# Mutations in an antibody Fv designed against a bacterial plasmid stabilization protein

Target, a bacterial plasmid stabilization protein: MAKYRVAFSDRAKKEMLSLSEETFNRIAEGCKRLEENPIPDGKHIKKLKGYESLFRLRVGDYRIVFHWKGSEVNIATILTRQDFGKKY

Starting Fv, numbered sequentially along each chain: VH: QVQLVESGGGVVQPGRSLRLSCAASGFTISDYDMHWVRQAPGKGLEWVALIGYDEDEKYYADSVKGRFTISRDNSKNTVYLQVNTLRAEDTALYYCARAFTIFSDLLPSVLKYWGQGTLVTVSS VL: QSVLTQPPSVSAAPGQMVTISCSGSSSNIDIDGVSWYQHLPGTAPKLLIYDASRRPSGIPDRFSGSKSGTSVTLGITGLQTGDEADYYCGTSVDSSSPLVFGGGTKLTVL

Predicted starting complex, target first:
């Protein structure tokens, strides 16, 4: 049914559980869309330069960093826009 | 608004069957794990079955294995529980419940939304 | 016997506080994933607490959850007569027991 399998790292699971219910649900819905299409569009999904298979999804003030290989999408970490900018 | 409405309960003799239905609105049932939970008179809550969002994987309590079948019809946004070979101990109020999140691994078996239940009475 | 053990009943006067314990039978029970449900007479069960201590939207902060060792505790402060209900803890044990409830605790507000 889904074209891609989305999984969360242990780190990403802990980060998700620290969020308010509203933010948790918004990010989960964003990640659900990666099951259909993880391809970069230059706006919501971007490939990160200097990394082989690393991408980020934008959901409001959050950046969801994921690895994508073949049919597997692995959510690595959930960052605020500010923390994302410091690290990437 | 998320809403769950159960139906199909009734009074039946032992050995008979019923099909319980859970009509969902306000969300797409194929995105979530869906559960049945029952409460026998004077007893606590007992988990009965779940159907998983991922490939409709099905799990059952030992007390109902081989007699009950959970299913869903995504075109009708409805979950079913086929309750066969009913026994007196199956008398209970049967609730349908939805998981908290669309990725069940994030919060396994946390039930956010519940219906009002449908009563099954097994009486000879 | 029960994977999750709760006291059968607790009581206190309006305005006071109570705690309700939920104890796992062994160290491999995931108390971090414990949820709490309120079951008022004649209504559907209602999720009060998830992930041991988090409140869903719409649950007042006088309901709280905490954990220690193999045990979790539901706290209710500022008791109201409308809090008189049965309270259940629940958790996932394993793939063959995806959700198990405690035996329930009847709260009486006197």
């Amino acid at each position: 049914m889904a074209k891609y399998r989305v999984a969360f790292s242990d780190r990403a699971k802990k980060e998700m559980l620290s969020l308010s219910e509203e933010t948790f649900n918004r990010i989960a819905e964003g990640c659900k869309r990666l099951e259909e299409n993880p391809i970069p569009d230059g706006k919501h999904i971007k490939k990160l330069k200097g990394y082989e298979s690393l991408f980020r999804l934008r959901v409001g003030d959050y950046r969801i960093v994921f690895h994508w290989k073949g049919s597997e999408v692995n959510i690595a970490t959930i960052l605020t826009r500010q923390d994302f900018g410091k690290k990437y | 608004q998320v809403q769950l409405v159960e139906s199909g309960g009734g009074v039946v003799q032992p050995g008979r069957s019923l099909r319980l239905s859970c009509a969902a609105s306000g969300f797409t049932i194929s995105d979530y794990d869906m559960h049945w939970v029952r409460q026998a008179p004077g007893k606590g809550l007992e988990w009965v079955a779940l159907i998983g969002y991922d490939e409709d994987e099905k799990y059952y309590a030992d007390s109902v294995k081989g007699r009950f079948t959970i299913s869903r019809d995504n075109s009708k946004n409805t979950v079913y529980l086929q309750v066969n070979t009913l026994r007196a101990e199956d008398t209970a109020l049967y609730y349908c419940a939805r998981a908290f999140t669309i990725f069940s691994d994030l919060l396994p078996s946390v039930l956010k939304y519940w219906g009002q239940g449908t009563l099954v009475t097994v009486s000879s | 016997q029960s994977v999750l053990t709760q006291p059968p009943s607790v009581s206190a006067a309006p305005g006071q506080m109570v705690t309700i314990s939920c104890s796992g039978s062994s160290s491999n029970i995931d108390i971090d994933g414990v949820s709490w449900y309120q079951h008022l007479p004649g209504t559907a069960p209602k999720l009060l607490i998830y992930d041991a201590s988090r409140r869903p939207s719409g649950i007042p902060d006088r309901f709280s959850g905490s954990k220690s060792g193999t045990s979790v505790t539901l706290g209710i402060t500022g008791l109201q007569t409308g809090d008189e209900a049965d309270y259940y803890c629940g958790t996932s044990v394993d793939s063959s027991s995806p959700l198990v409830f405690g035996g329930g605790t009847k709260l009486t507000v006197l």

All structures and changes in binding described here are computational predictions, and none has been checked by experiment.

## 1. Heavy L107N

Heavy L107, in CDR-H3, packs against target L17. With asparagine in its place, the modelled interface deteriorates sharply, and the starting design remains the incumbent. No reliable pose emerges for the variant. A polar amide is probably a poor partner for the exposed leucine on this target helix.

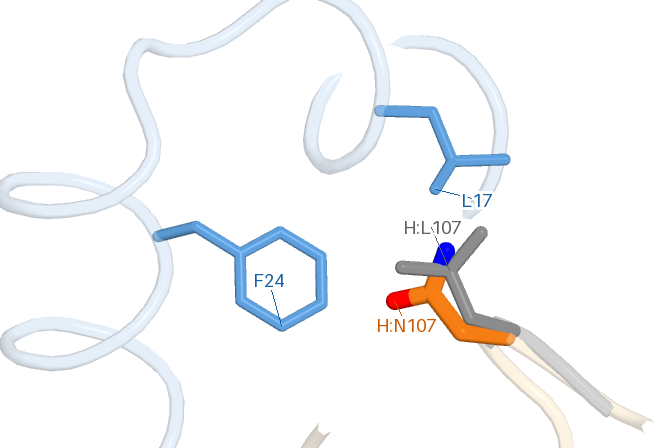
Heavy L107N near target L17 and F24, with the old side chain in gray, the new one in orange and target residues in blue. Here and below, any dashes link polar atoms that lie close in one sampled model; a bond that most other predictions lack is treated as absent in the text.

## 2. Heavy F103S + light Y50R

Heavy F103, in CDR-H3, lies against target V6, F8, A28, C31 and K32, while light Y50, a framework residue, only grazes target E21. The pair is predicted to impair binding severely and is discarded. The variant cannot be placed on the target with confidence. Stripping a ring from a largely hydrophobic site is a plausible cause, although the light-chain mutation may contribute.

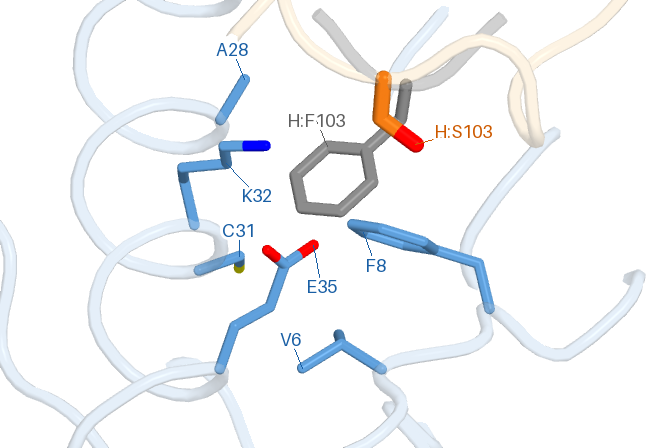
Heavy F103S with target V6, F8, A28, C31, K32 and E35.

## 3. Heavy F103L

Here heavy F103, which spans target strand residues V6 and F8 and helix residues A28, C31 and K32, alone becomes leucine. The variant underperforms in silico, so phenylalanine stays. Leucine keeps the other contacts but no longer reaches V6. Heavy Y53 and light S57 gain hydrogen bonds to target E35 and E21, respectively, while heavy D31 loses its salt bridge to target K32. The site appears to need the reach of the ring as well as its hydrophobicity.

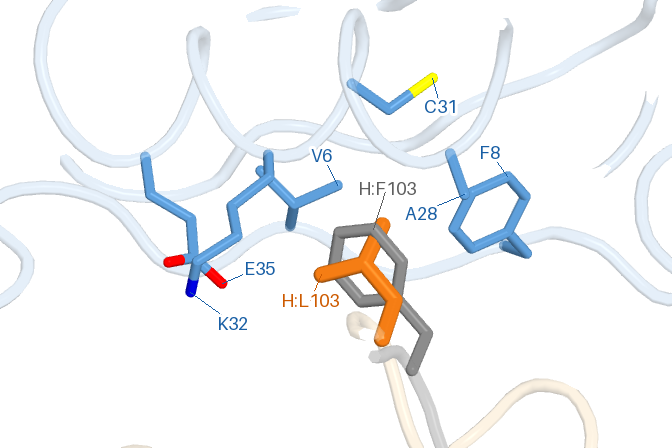
Heavy F103L with target V6, F8, A28, C31, K32 and E35.

## 4. Heavy D54E + heavy L106Y

Heavy D54, in CDR-H2, makes marginal contact with target R5, and heavy L106, in CDR-H3, rests on target F8, K13 and F24. The combination is computed to be strongly unfavorable and is not kept. There is no dependable pose to inspect. Tyrosine may be too bulky or polar for the leucine's site, but its effect cannot be separated from that of D54E.

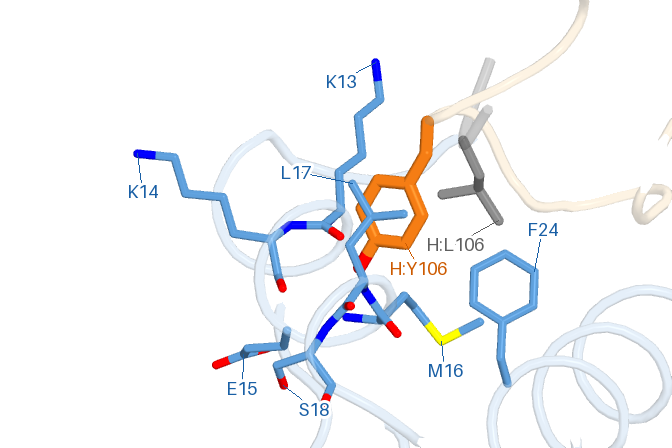
Heavy L106Y, overlaid on the earlier design's pose, with target K13, K14, E15, M16, L17, S18 and F24.

## 5. Heavy L107W + light R54S

Both residues meet target L17. Heavy L107 packs on it, while light R54, in CDR-L2, lies against target L17 and S18 and hydrogen-bonds to the backbone of L17 and L19. The variant underperforms badly in silico, leaving the incumbent in place. Its binding mode is unresolved. Tryptophan could crowd L17, and serine is probably too short to reproduce the arginine's backbone bonds.

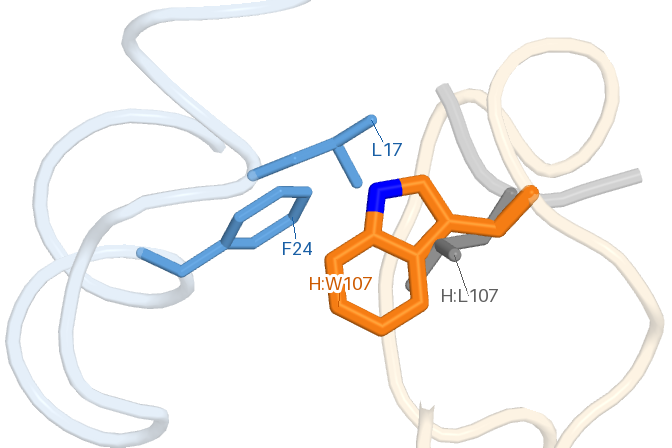
Heavy L107W beside target L17 and F24.

## 6. Heavy D105S + heavy K112R

Within CDR-H3, heavy D105 brushes target K13, and heavy K112 forms a salt bridge with target E21. The modelled interface improves, and this variant becomes the incumbent. S105 remains peripheral, and R112 preserves the salt bridge. Heavy D31 now also packs on target K32, and light S57 gains a further hydrogen bond to E21. Arginine's broad guanidinium group may engage the glutamate better, but neither mutation is tested alone.

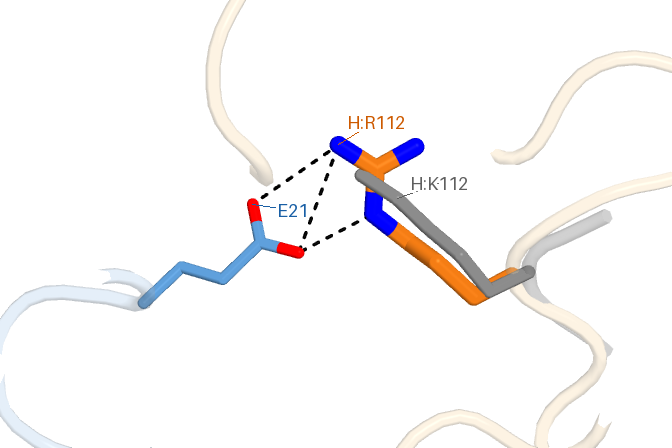
Heavy K112R opposite target E21.

## 7. Heavy Y53R

Heavy Y53, in CDR-H2, sits at the fringe of target K32 and E35. Arginine here is predicted to improve binding and is carried forward. It forms a salt bridge with E35, and heavy F103 extends its packing to the same residue, although heavy I102 loses contact with target A28. The gain probably comes from giving this acidic helix position a long, oppositely charged partner.

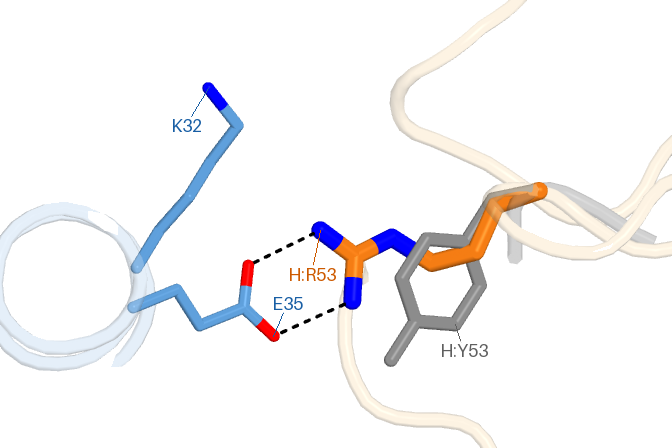
Heavy Y53R facing target K32 and E35.

## 8. Light S57G

Light S57, in CDR-L2, hydrogen-bonds to target E21 through both backbone and side chain. Glycine leaves predicted binding essentially unchanged, and the incumbent keeps its serine. The backbone bond survives, which suggests that the hydroxyl adds little.

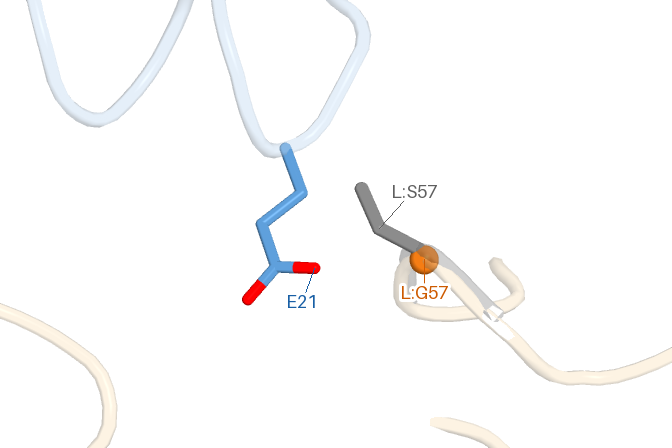
Light S57G next to target E21.

## 9. Heavy R53Q + heavy F100N

Heavy R53 pairs with target E35, and heavy F100, in CDR-H3, packs on target E21 and F24. Replacing both with amides is computed to be highly unfavorable, and neither mutation is retained. Q53 hydrogen-bonds to target K32 instead, while N100 leaves F24 and scarcely reaches E21. Among other shifts, heavy L107 gains contact with F24, and heavy D31 loses its salt bridge to K32. Lost charge pairing and poorer nonpolar cover of F24 could each contribute.

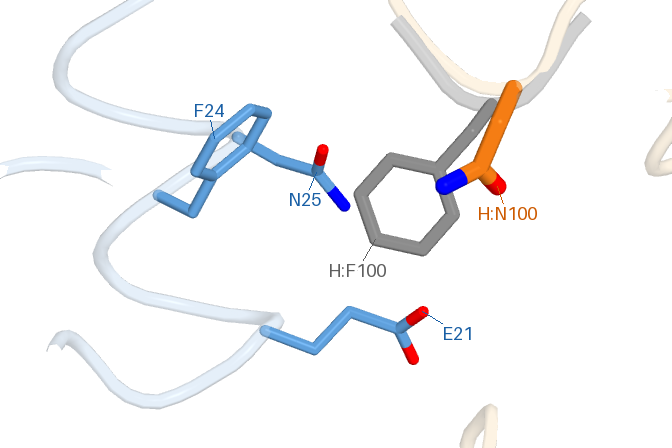
Heavy F100N with target E21, F24 and N25.

## 10. Heavy D31Y + heavy L106F

Heavy D31, in CDR-H1, packs on target K32 and forms a salt bridge with it. In the incumbent, heavy L106 contacts target F8, K13, M16 and F24. The modelled interface deteriorates markedly, so the pair is dropped. Y31 keeps the packing without the salt bridge. F106 retains the leucine's partners and adds target L17, which light D51 ceases to touch. The contacts give no clear explanation for so large a loss, though the ring may fit poorly despite its wider reach.

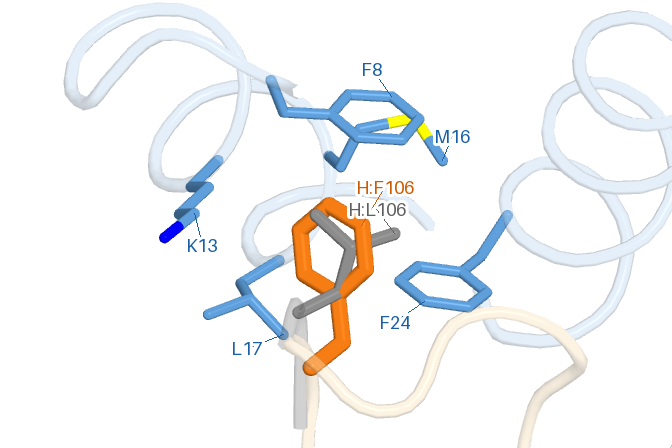
Heavy L106F among target F8, K13, M16, L17 and F24.

## 11. Heavy F100L + heavy T101S

These CDR-H3 neighbors both lie against target F24, and heavy F100 also touches target E21. The variant outperforms the incumbent in silico and replaces it. L100 and S101 both stay on F24, position 100 gives up E21, and heavy I102 regains target A28. Smaller side chains may let the loop settle against the target helices while leucine maintains nonpolar contact, but the benefit can be assigned only to the pair.

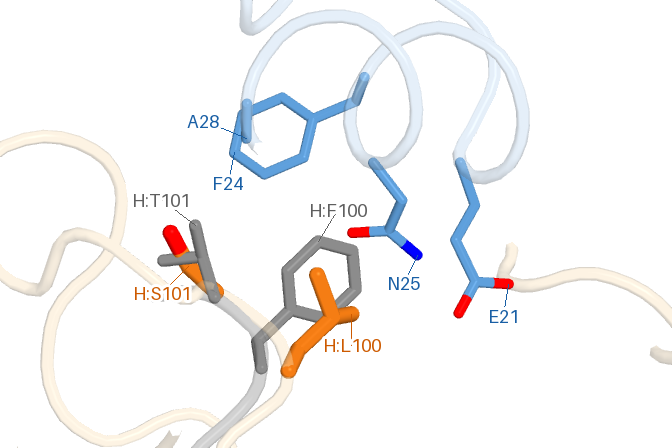
Heavy F100L + heavy T101S with target E21, F24, N25 and A28.

## 12. Heavy R53S + heavy L106V

Heavy R53 supplies the salt bridge to target E35, and heavy L106 sits among target F8, K13, M16 and F24. Shortening both is predicted to impair binding greatly, and the incumbent stands. S53 has no stable target contact, and V106 trades M16 for target L17. Heavy S105 gains a backbone hydrogen bond to K13, but heavy D31 detaches from target K32 and heavy F103 from E35. A loosened hold on that end of the helix is a likely factor, possibly compounded by the fit of valine.

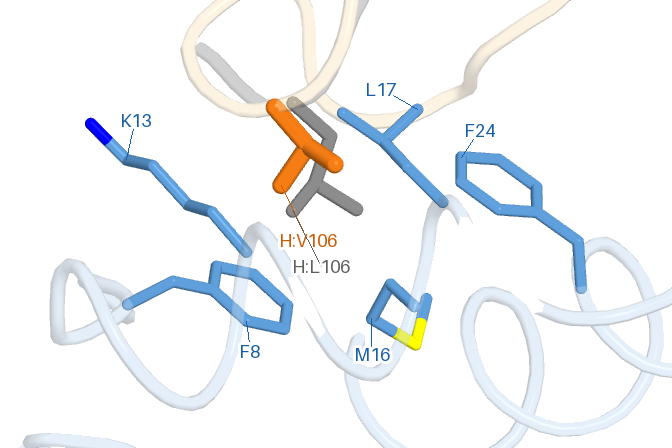
Heavy L106V among target F8, K13, M16, L17 and F24.

## 13. Heavy F103R + heavy L106D

Heavy F103 covers target V6, F8, A28, C31, K32 and E35, and heavy L106 covers target F8, K13, M16 and F24. The variant falls far short of the incumbent in silico and is set aside. No trustworthy complex is obtained. Burying charges against this mostly nonpolar surface probably costs more than any pairing with E35 or K13 could return.

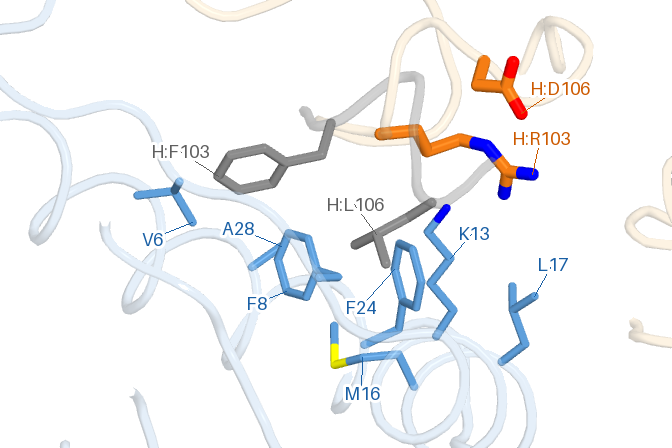
Heavy F103R + heavy L106D, overlaid on the earlier design's pose, with target V6, F8, K13, M16, L17, F24 and A28.

## 14. Heavy D31Y + light S57N

Heavy D31 makes packing and ionic contact with target K32, and light S57 offers a backbone hydrogen bond to target E21. The pair is computed to be roughly neutral and is not adopted. Y31 still packs on K32, and N57 keeps the backbone bond. Unless the effects cancel, the D31 salt bridge seems dispensable. This points to L106F as the likelier liability in step 10, although the background designs differ.

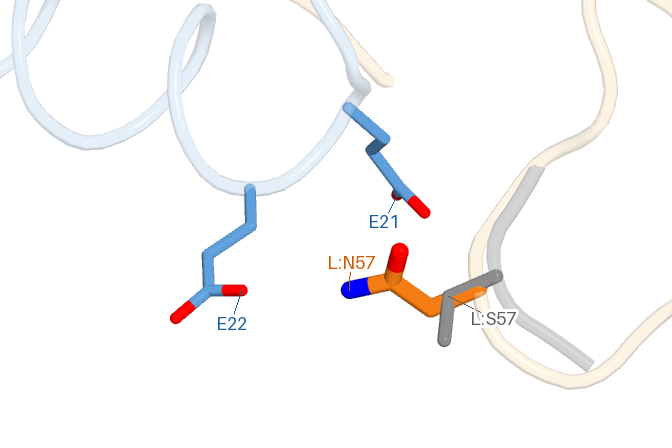
Light S57N near target E21 and E22.

## 15. Heavy R53Y + heavy R112K

Heavy R53 forms a salt bridge with target E35, and heavy R112 both packs on and pairs with target E21. Restoring the starting residues makes the modelled interface deteriorate substantially, so both arginines stay. Y53 only skims target K32 and E35, and K112 keeps the salt bridge without the packing. Heavy D31 loses K32 and heavy I102 loses target E29, and new contacts from heavy E55 to target M1 and heavy L100 to E21 apparently fail to compensate. The result agrees with step 7 but does not isolate either reversion.

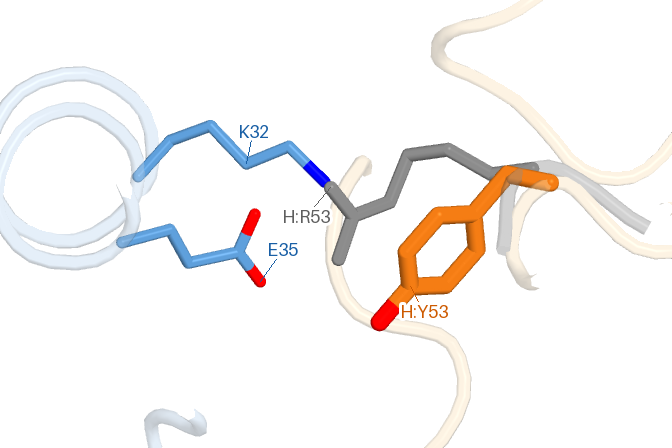
Heavy R53Y facing target K32 and E35.

## Final design and what the target favors

The best design is the incumbent from step 11, carrying heavy Y53R + F100L + T101S + D105S + K112R with an unchanged light chain. It is predicted to bind far better than the starting design, and its interface is modelled with confidence.

Final Fv: VH: QVQLVESGGGVVQPGRSLRLSCAASGFTISDYDMHWVRQAPGKGLEWVALIGRDEDEKYYADSVKGRFTISRDNSKNTVYLQVNTLRAEDTALYYCARALSIFSSLLPSVLRYWGQGTLVTVSS VL: QSVLTQPPSVSAAPGQMVTISCSGSSSNIDIDGVSWYQHLPGTAPKLLIYDASRRPSGIPDRFSGSKSGTSVTLGITGLQTGDEADYYCGTSVDSSSPLVFGGGTKLTVL

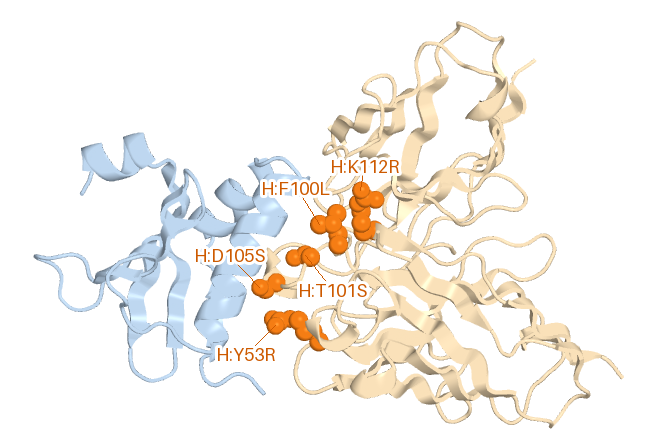
The final complex, with the target in pale blue, the binder in pale orange and side chains that differ from the start as orange spheres.

The predictions favor a hydrophobic CDR-H3 core: phenylalanine at heavy 103 reaching target V6 and F8, leucine at heavy 106 among target F8, K13, M16 and F24, and leucine at heavy 107 against target L17. Leucine and serine at heavy 100 and 101 together suit target F24, while heavy I102, never varied, lies along target A28, E29 and K32.

Around this core, the models prefer arginines facing the target's glutamates, at heavy 53 for E35 and, with less direct evidence, at heavy 112 for E21. Light R54 bonds to the target backbone at L17 and is best retained, although it is changed only as part of a pair. Light 57 works through its backbone and appears tolerant, and heavy 31 seems to accept tyrosine.

The predictions argue against polar or charged residues at heavy 103, 106 and 107, a smaller side chain at 103, and loss of the positive charge at heavy 53. Resizing either core leucine also looks risky, though that evidence comes mostly from paired mutations.